Side-chain substitutions in a minibinder against an Actinomadura RloB domain protein

The target was an RloB domain-containing protein from Actinomadura. Its site spanned helices, strands and loops, mixing hydrophobic side chains with polar and charged ones. The effects on binding described here may be plausible, but they and the structures behind them were predicted, not measured.

Target sequence: MTSKGKNRKRGAPARSTSSRPRDQYGQNRRSLVVTVVCEGKTERDYLSCLNDEAGQEGRFFINLAPASQPNQGFKPEKAVQQAIEAKKQLPAADKKQVWVVFDRDENTDIPRAFRLADVHNIEVAFSAPSFDLWLWLHFAPGLPSQSSNDQILRSLNAVAGFEYYGKRSGGKSSNSNPKRLNDKQRSVLWGKRVDAVRLARKLVDRCWEGHCEAKQKPAESGHADNCDPLRRDTQTDFYRLMELLRVADRSERRHRRSS

Starting binder, 80 residues: MSEEEELKEVKKRIKEIIKEIEKELKELTPKQKEKLKEKIEKLKELKKEFKENKDDLDILYHIQYFLNYILHKVERVKDE

The two are predicted to dock like this:
């Protein structure tokens, strides 16, 4: 006796879960599920804003993994290990988009993290020096001249509403996270996301690793296969995730113009 | 992994996430709970769907993803 698929007639109607869009070929389009493991809570705050602003329309859903973020976060290789574990728990259809977000910073495990991600088909959104660059690109008047995270933070702290971003102020616990994004900060970032994508793409197009110089049109990664992530300077791959989700097209910006 | 084993594993994860959400909700102030009113109502809907759809992997994964998102929102409101 085979019991595959027969129990549906006994249950309540699956009304709420049958709203998946048809695929782009005219069949039932499945919402794009993107599973993301982040180094810290700042990145999760940013990604949850994308869910709130655009994911509720049924085009995509960002699955933040693990369900609960530890206070200290994950260093690059640990983040990839978490993504491997999360991937094992996904249905086959959702295994195609599993991402990790981590920084160059002072991490020493970057090459191992990239190799491990590659073996397991996990996409990497890498920022050098850090995710703070991605945030700054929302406000930058052009390609950034800053080369250190301290310079980036000082520029961010001059933006209205970000004066205290990244500043520890009188906390009794070392577990305080000074880089959370509140609702107002996320709303401002959402409004400026197209500019950030444009600048980040330009930075990647200028990749300083010599093997990338032959690239006339970015591959999906934006980098040549032999591009050494440790030699990258002042750039972020996070825009690739924004492009995957299609939340930064020029047409999206026009539709959101206020009335 | 067989479909039966996969169903068992996802149900286990769903139960664990629900327990964690409910634990965290007990720690919230009434003002924080008011901020999460829509998410708390969605949690009730997801729990009902879970009880009614124990044999459909697509539905169970959908439930798990939204529960993960609710937990994130609960954790964020505590930090605000």
């Amino acid at each position: 006796m085979t019991s595959k698929g027969k129990n549906r007639k006994r249950g309540a109607p699956a009304r709420s879960t049958s709203s998946r869009p048809r695929d782009q070929y005219g069949q039932n389009r499945r919402s794009l599920v993107v599973t993301v493991v982040c180094e810290g809570k700042t990145e999760r705050d940013y990604l949850s804003c994308l869910n709130d602003e655009a994911g509720q329309e049924g085009r995509f859903f960002i699955n933040l993994a693990p369900a609960s973020q530890p206070n200290q976060g994950f260093k690059p290789e640990k983040a990839v290990q978490q993504a491997i574990e999360a991937k094992k728990q996904l249905p086959a259809a959702d295994k195609k988009q599993v991402w990790v977000v981590f920084d160059r910073d002072e991490n020493t495990d970057i090459p191992r993290a990239f190799r491990l991600a590659d073996v397991h088909n996990i996409e990497v959104a890498f920022s050098a020096p850090s995710f703070d660059l991605w945030l700054w690109l929302h406000f930058a008047p052009g390609l950034p001249s800053q080369s250190s995270n301290d310079q980036i933070l000082r520029s961010l702290n001059a933006v209205a509403g970000f004066e205290y971003y990244g500043k520890r102020s009188g906390g009794k616990s070392s577990n305080s996270n000074p880089k959370r994004l509140n609702d107002k900060q996320r709303s401002v970032l959402w409004g400026k996301r197209v500019d950030a994508v444009r600048l980040a793409r330009k930075l990647v197009d200028r990749c300083w690793e010599g093997h990338c110089e032959a690239k006339q049109k970015p591959a999906e990664s934006g980098h040549a296969d032999n591009c050494d992530p440790l030699r990258r300077d002042t750039q972020t791959d996070f825009y690739r995730l924004m492009e995957l989700l299609r939340v930064a097209d020029r047409s999206e910006r026009r539709h959101r113009r206020s009335s | 992994m067989s479909e039966e084993e996969e169903l068992k594993e996802v149900k286990k994860r769903i139960k664990e996430i629900i327990k964690e959400i409910e634990k965290e909700l007990k720690e919230l102030t009434p003002k924080q709970k008011e901020k999460l009113k829509e998410k708390i109502e969605k949690l009730k809907e997801l729990k009902k769907e879970f009880k009614e759809n124990k044999d459909d992997l697509d539905i169970l994964y959908h439930i798990q993803y939204f529960l993960n998102y609710i937990l994130h929102k609960v954790e964020r409101v505590k930090d605000e």

The binder docked mainly through helix 3. At one end, its Y61 lay against target L90 and P91, and its Y65 against target V33, F61 and L90. Midway, binder N68, Y69 and H72 made hydrogen bonds, and at the far end binder R76 and D79 formed salt bridges.

1. E52V with Y65V ranked far lower than the starting design. Binder Y65 had rested on target V33, F61, N63 and L90 and hydrogen-bonded to D94, whereas valine reached only F61 and N63 in a shifted pose. Binder position 52 had no steady contact either way, making the lost tyrosine the likelier cause.

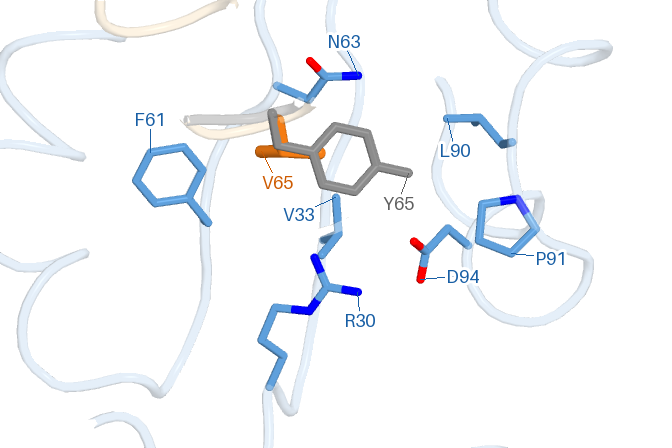
Y65V, with the old side chain gray, the new one orange, and target residues including V33, F61 and D94 blue. The close-ups each come from a single predicted structure, whose polar contacts are dashed; only those that persist from model to model count as bonds in the text.

2. The calculation strongly disfavored Y69I plus H72Q. Binder Y69 had hydrogen-bonded to target D52 and the S48 backbone, while binder H72 lay against target R44, S48 and L64. The variant could not be placed reliably, so it is only an inference that removing both rings undermined the middle of the interface.

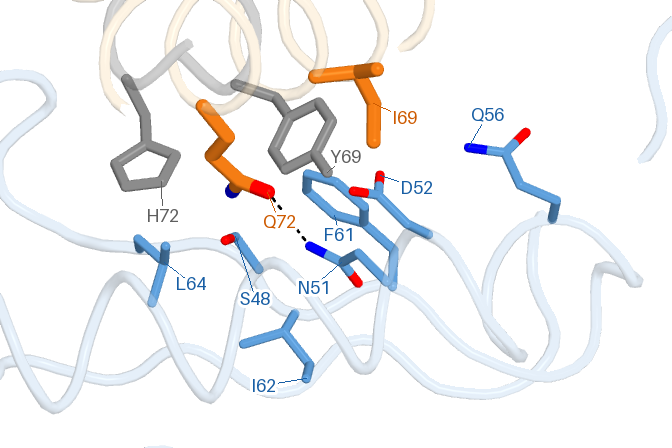
Y69I and H72Q near target S48, N51, D52 and L64.

3. With E49K, D55N, E75R and E80K, the modelled interaction got much weaker. Binder E75 had hydrogen-bonded to target S68, binder E80 had sat near the like-charged target D183, and the other two had no steady partners. The large swing toward positive charge may have hurt, but no dependable pose emerged to show how.

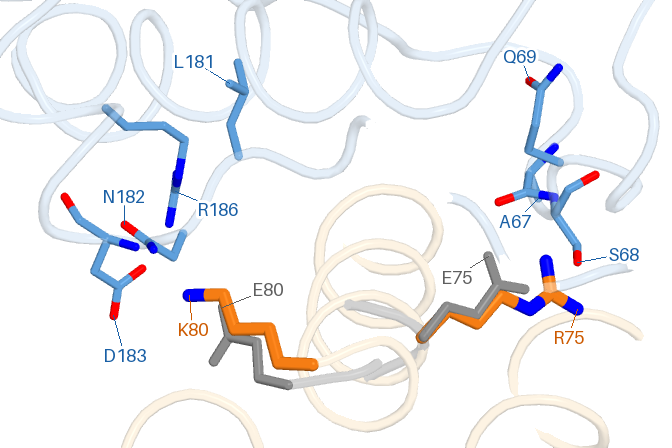
E75R and E80K laid onto the earlier pose, beside target S68, D183 and R186.

4. R13I and N68H were expected to reduce affinity sharply. Binder R13, on helix 1, had hydrogen-bonded to the target Q89 backbone, and binder N68 to target N63. Isoleucine cannot make arginine's bond, and histidine may have fitted poorly in place of the smaller amide, though the new pose was too uncertain to tell.

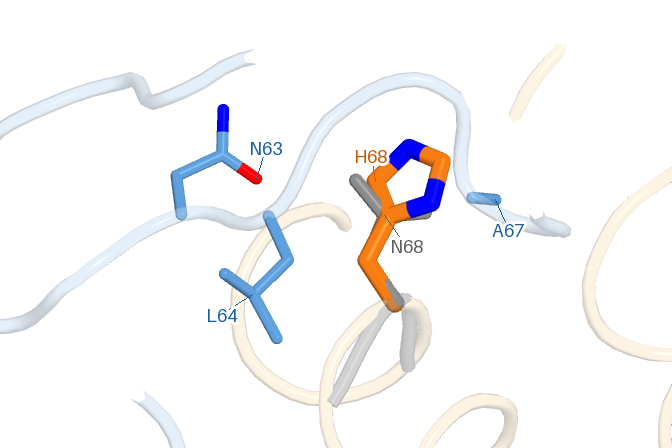
N68H overlaid on the earlier pose, with target N63, L64 and A67.

5. Pairing L71N with E75H ranked far below the running best. Binder L71 had packed against target A67 and S68, but asparagine only grazed A67. The new histidine contacted both and kept a hydrogen bond to S68, yet the binder adopted a different pose, perhaps for want of the leucine's packing.

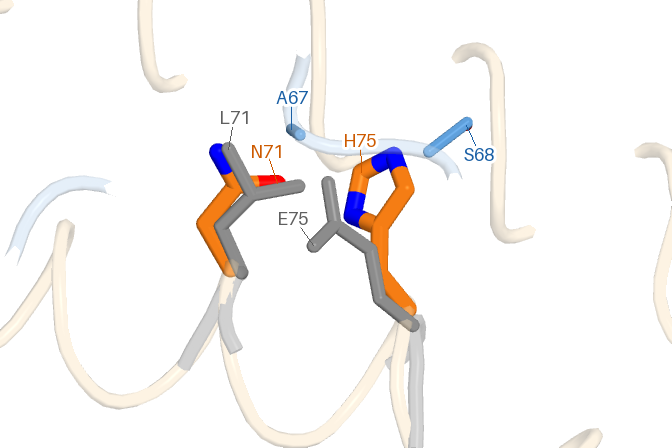
L71N and E75H by target A67 and S68, with the old binder laid onto the new pose.

6. D58N together with Y65F was heavily disfavored by the calculation. Binder D58 had only brushed target R20 and R30. Phenylalanine lacks the hydroxyl that bonded to target D94, which suggests that a ring alone was insufficient, although the second substitution and an unreliable pose left this unproven.

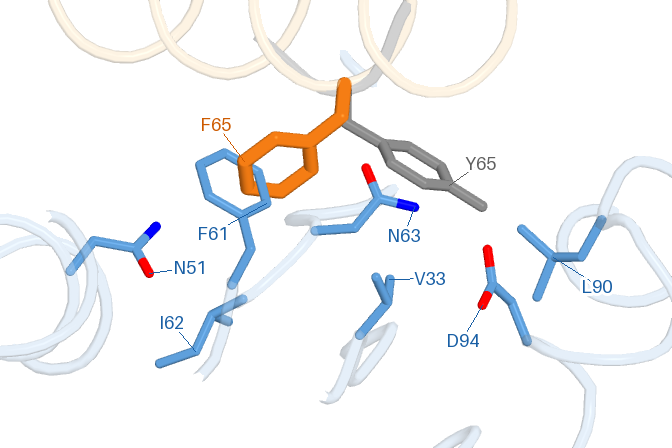
Y65F placed on the earlier pose, among target V33, F61, L90 and D94.

7. The modelled interaction became far weaker with Y61V and E75N. Valine retained target P91 but lost L90, and asparagine gave up the hydrogen bond to target S68. As the pose shifted, binder R13 also lost its bond to the target Q89 backbone. The starting design remained the running best.

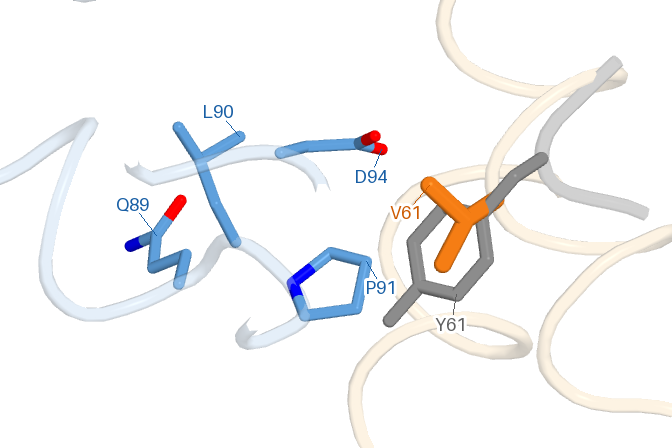
Y61V next to target Q89, L90 and P91.

8. L60V plus Y61A ranked higher and became the running best. Alanine, like valine before it, kept only target P91, and binder position 60 had no steady contact. In the shifted pose, binder L57 met target P91, binder N68 bonded to the target L64 backbone, and binder R76 paired with target D45. These gains may have outweighed contacts lost by binder R13, E75 and D79. Since the accompanying substitutions differed, this did not establish that alanine beats valine.

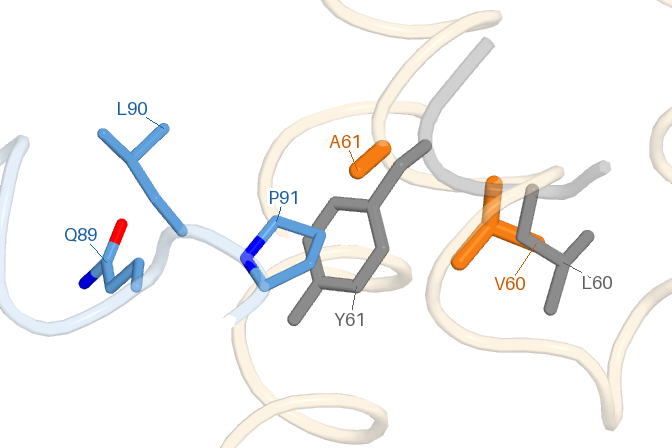
L60V and Y61A alongside target Q89, L90 and P91.

9. The calculation favored E9N with R76Q, and both were carried forward. Binder position 9 lost only a marginal touch on target Q89. Binder R76 had formed salt bridges with target D45 and D183 but sat close to R180 and R186. Glutamine hydrogen-bonded to D45 without that repulsion, a plausible source of the gain. Binder H72 also switched its hydrogen bond from target S48 to D45, and binder E80 paired with target R186.

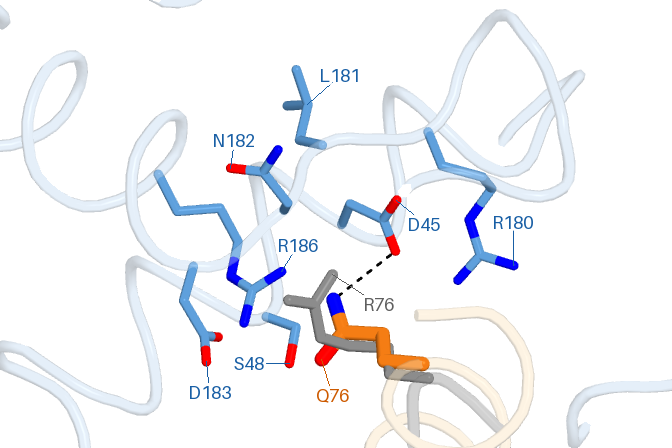
R76Q amid target D45, R180, D183 and R186.

10. H72L and Q76M made the modelled interaction much weaker. Leucine packed against target R44 and S48, and methionine against D45 and R186, but neither could replace the hydrogen bonds that binder H72 and Q76 had made to target D45. Covering a carboxylate without giving it a polar partner was probably costly.

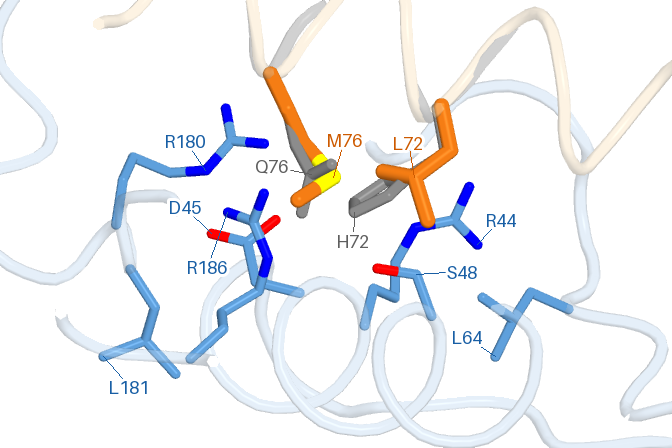
H72L and Q76M facing target R44, D45, S48 and R186.

11. A large drop in affinity was expected from R13K with Y65I. Lysine lost the hydrogen bond to target Q89. Isoleucine still reached target V33, F61 and N63, but not L90 or D94, again suggesting that hydrophobicity could not stand in for tyrosine's length and polar tip.

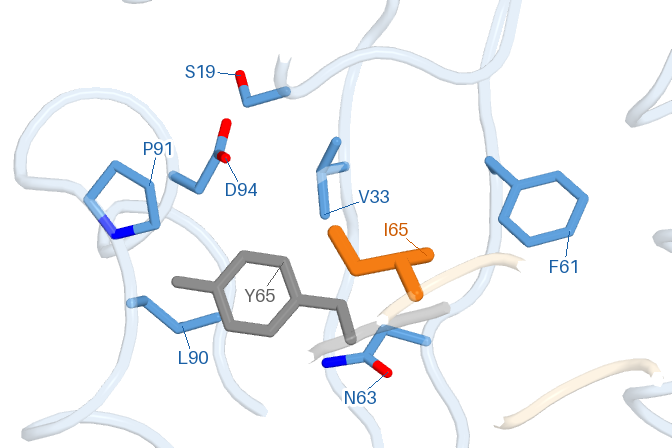
Y65I with target V33, F61, N63, L90 and D94.

12. E75V combined with E80R ranked much lower. Binder E75 was by then only lightly engaged, and valine found no steady partner. At the binder's C-terminus, arginine forfeited the salt bridge to target R186 and merely skimmed S176. Removing acids and adding a base near the target's arginines may explain the loss.

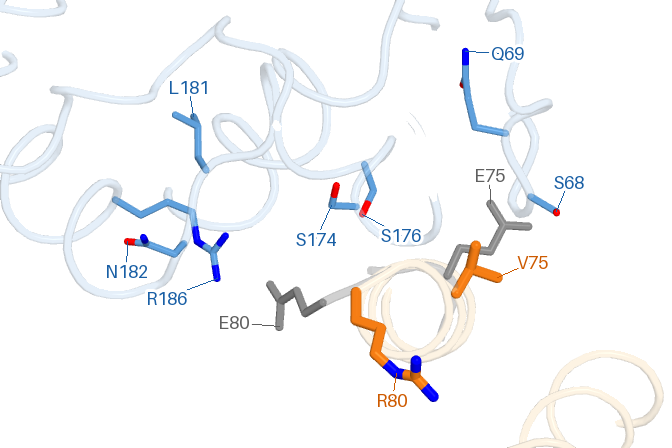
E75V and E80R near target S68, S176 and R186.

13. L71W and E80F were disfavored by the calculation. Tryptophan hydrogen-bonded to the target S68 backbone, and phenylalanine lay across target R180, L181 and N182. The added packing apparently did not repay the loss of the salt bridge to target R186 and of binder N68's bond to the target L64 backbone.

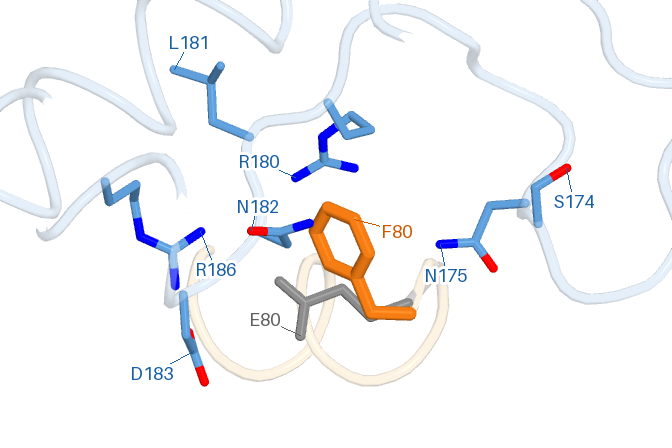
E80F against target R180, L181, N182 and R186.

14. D58E, H62F, F66Q and Y69H together were expected to enhance affinity, giving a new running best. Binder E58 kept the salt bridge to target R30 and added a backbone hydrogen bond with R20. Binder F62 spread over target R20, S31, V33 and F61, where histidine had packed only against V33, and binder Q66 preserved contact with target F61. Binder H69 traded tyrosine's bond to target D52 for bonds to S48, while binder K39 paired with D52. Broader packing and new polar contacts both plausibly helped, but no substitution was isolated.

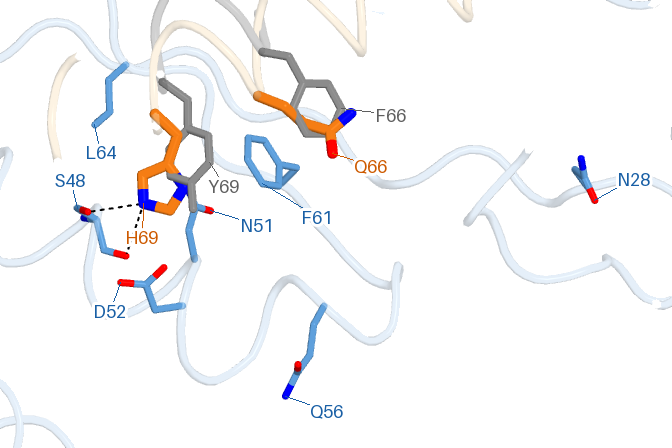
F66Q and Y69H beside target S48, N51, D52 and F61.

15. The set K39F, E49L, F62V and N68Q ranked far lower. Binder F39 lost the salt bridge to target D52, and binder V62 gave up phenylalanine's packing, scarcely reaching target R30. Binder Q68 kept asparagine's hydrogen bonds and position 49 had been peripheral, so the losses at 39 and 62 seemed the likelier causes.

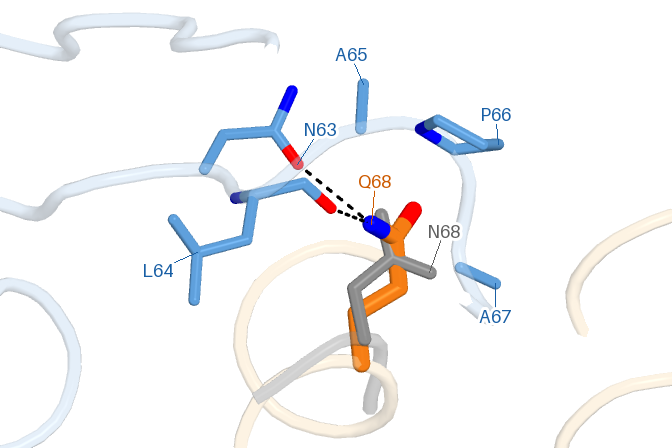
N68Q along target N63, L64 and A67.

16. E6Q, D56L, Y65E and K73S weakened the modelled interaction. Binder E65 gained a salt bridge to target R30, but lost V33 and L90 and put a negative charge beside D94. Binder S73 dropped the salt bridge to target D52, and binder L56 made no steady contact. New bonds from binder Q6 to the target K88 and L90 backbone apparently fell short of compensating.

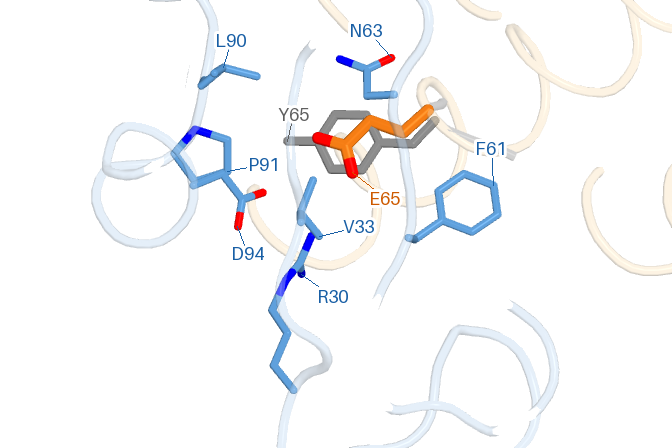
Y65E among target R30, F61, N63 and D94.

17. I59W with E80D ranked about level with the running best and was not carried forward. Tryptophan packed against target Q27, while aspartate kept the salt bridge to target R186 and touched N182. These gains may have been offset as binder E75 and D79 lost their bonds to target S68 and K41, respectively.

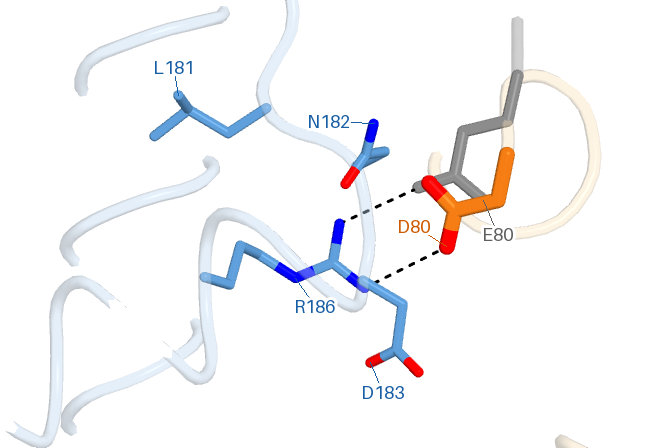
E80D near target N182, D183 and R186.

The best design overall came from trial 14 and ranked far higher than the start, with a confidently predicted interface. It carried E9N, D58E, L60V, Y61A, H62F, F66Q, Y69H and R76Q.

Final sequence: MSEEEELKNVKKRIKEIIKEIEKELKELTPKQKEKLKEKIEKLKELKKEFKENKDDLEIVAFIQYQLNHILHKVEQVKDE

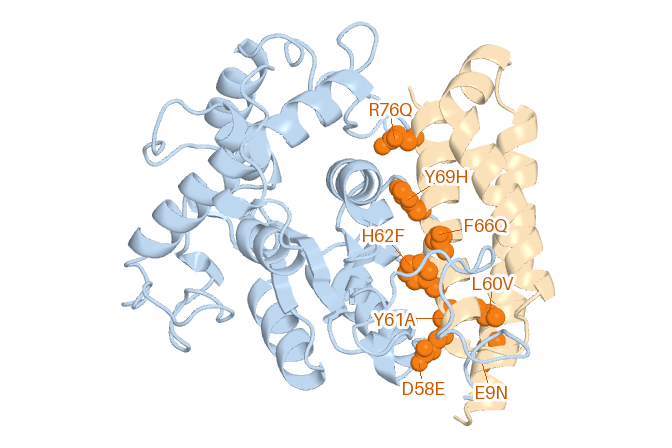
The final complex, with the target pale blue, the binder pale orange, and side chains that differ from the start as orange spheres.

Because substitutions always came in groups, the preferences at single positions are inferences. The predictions favored a helix 3 anchored by aromatics: binder F62 and Y65 over target V33 and F61, with the tyrosine hydroxyl reaching D94. Alanine sufficed at binder position 61. Further along, they favored hydrogen-bonding side chains, with binder N68 at target N63 and L64, binder H69 at target S48, and binder H72 and a neutral Q76 at target D45. Around the edge, the favored design matched charges, setting binder K39 and K73 against target D52, and acids at binder 58, 79 and 80 against target R30, K41, R180 and R186. The predictions disfavored designs that replaced binder Y65, shrank F62 to valine, made positions 72 and 76 hydrophobic, or exchanged the C-terminal acid for a basic or aromatic residue.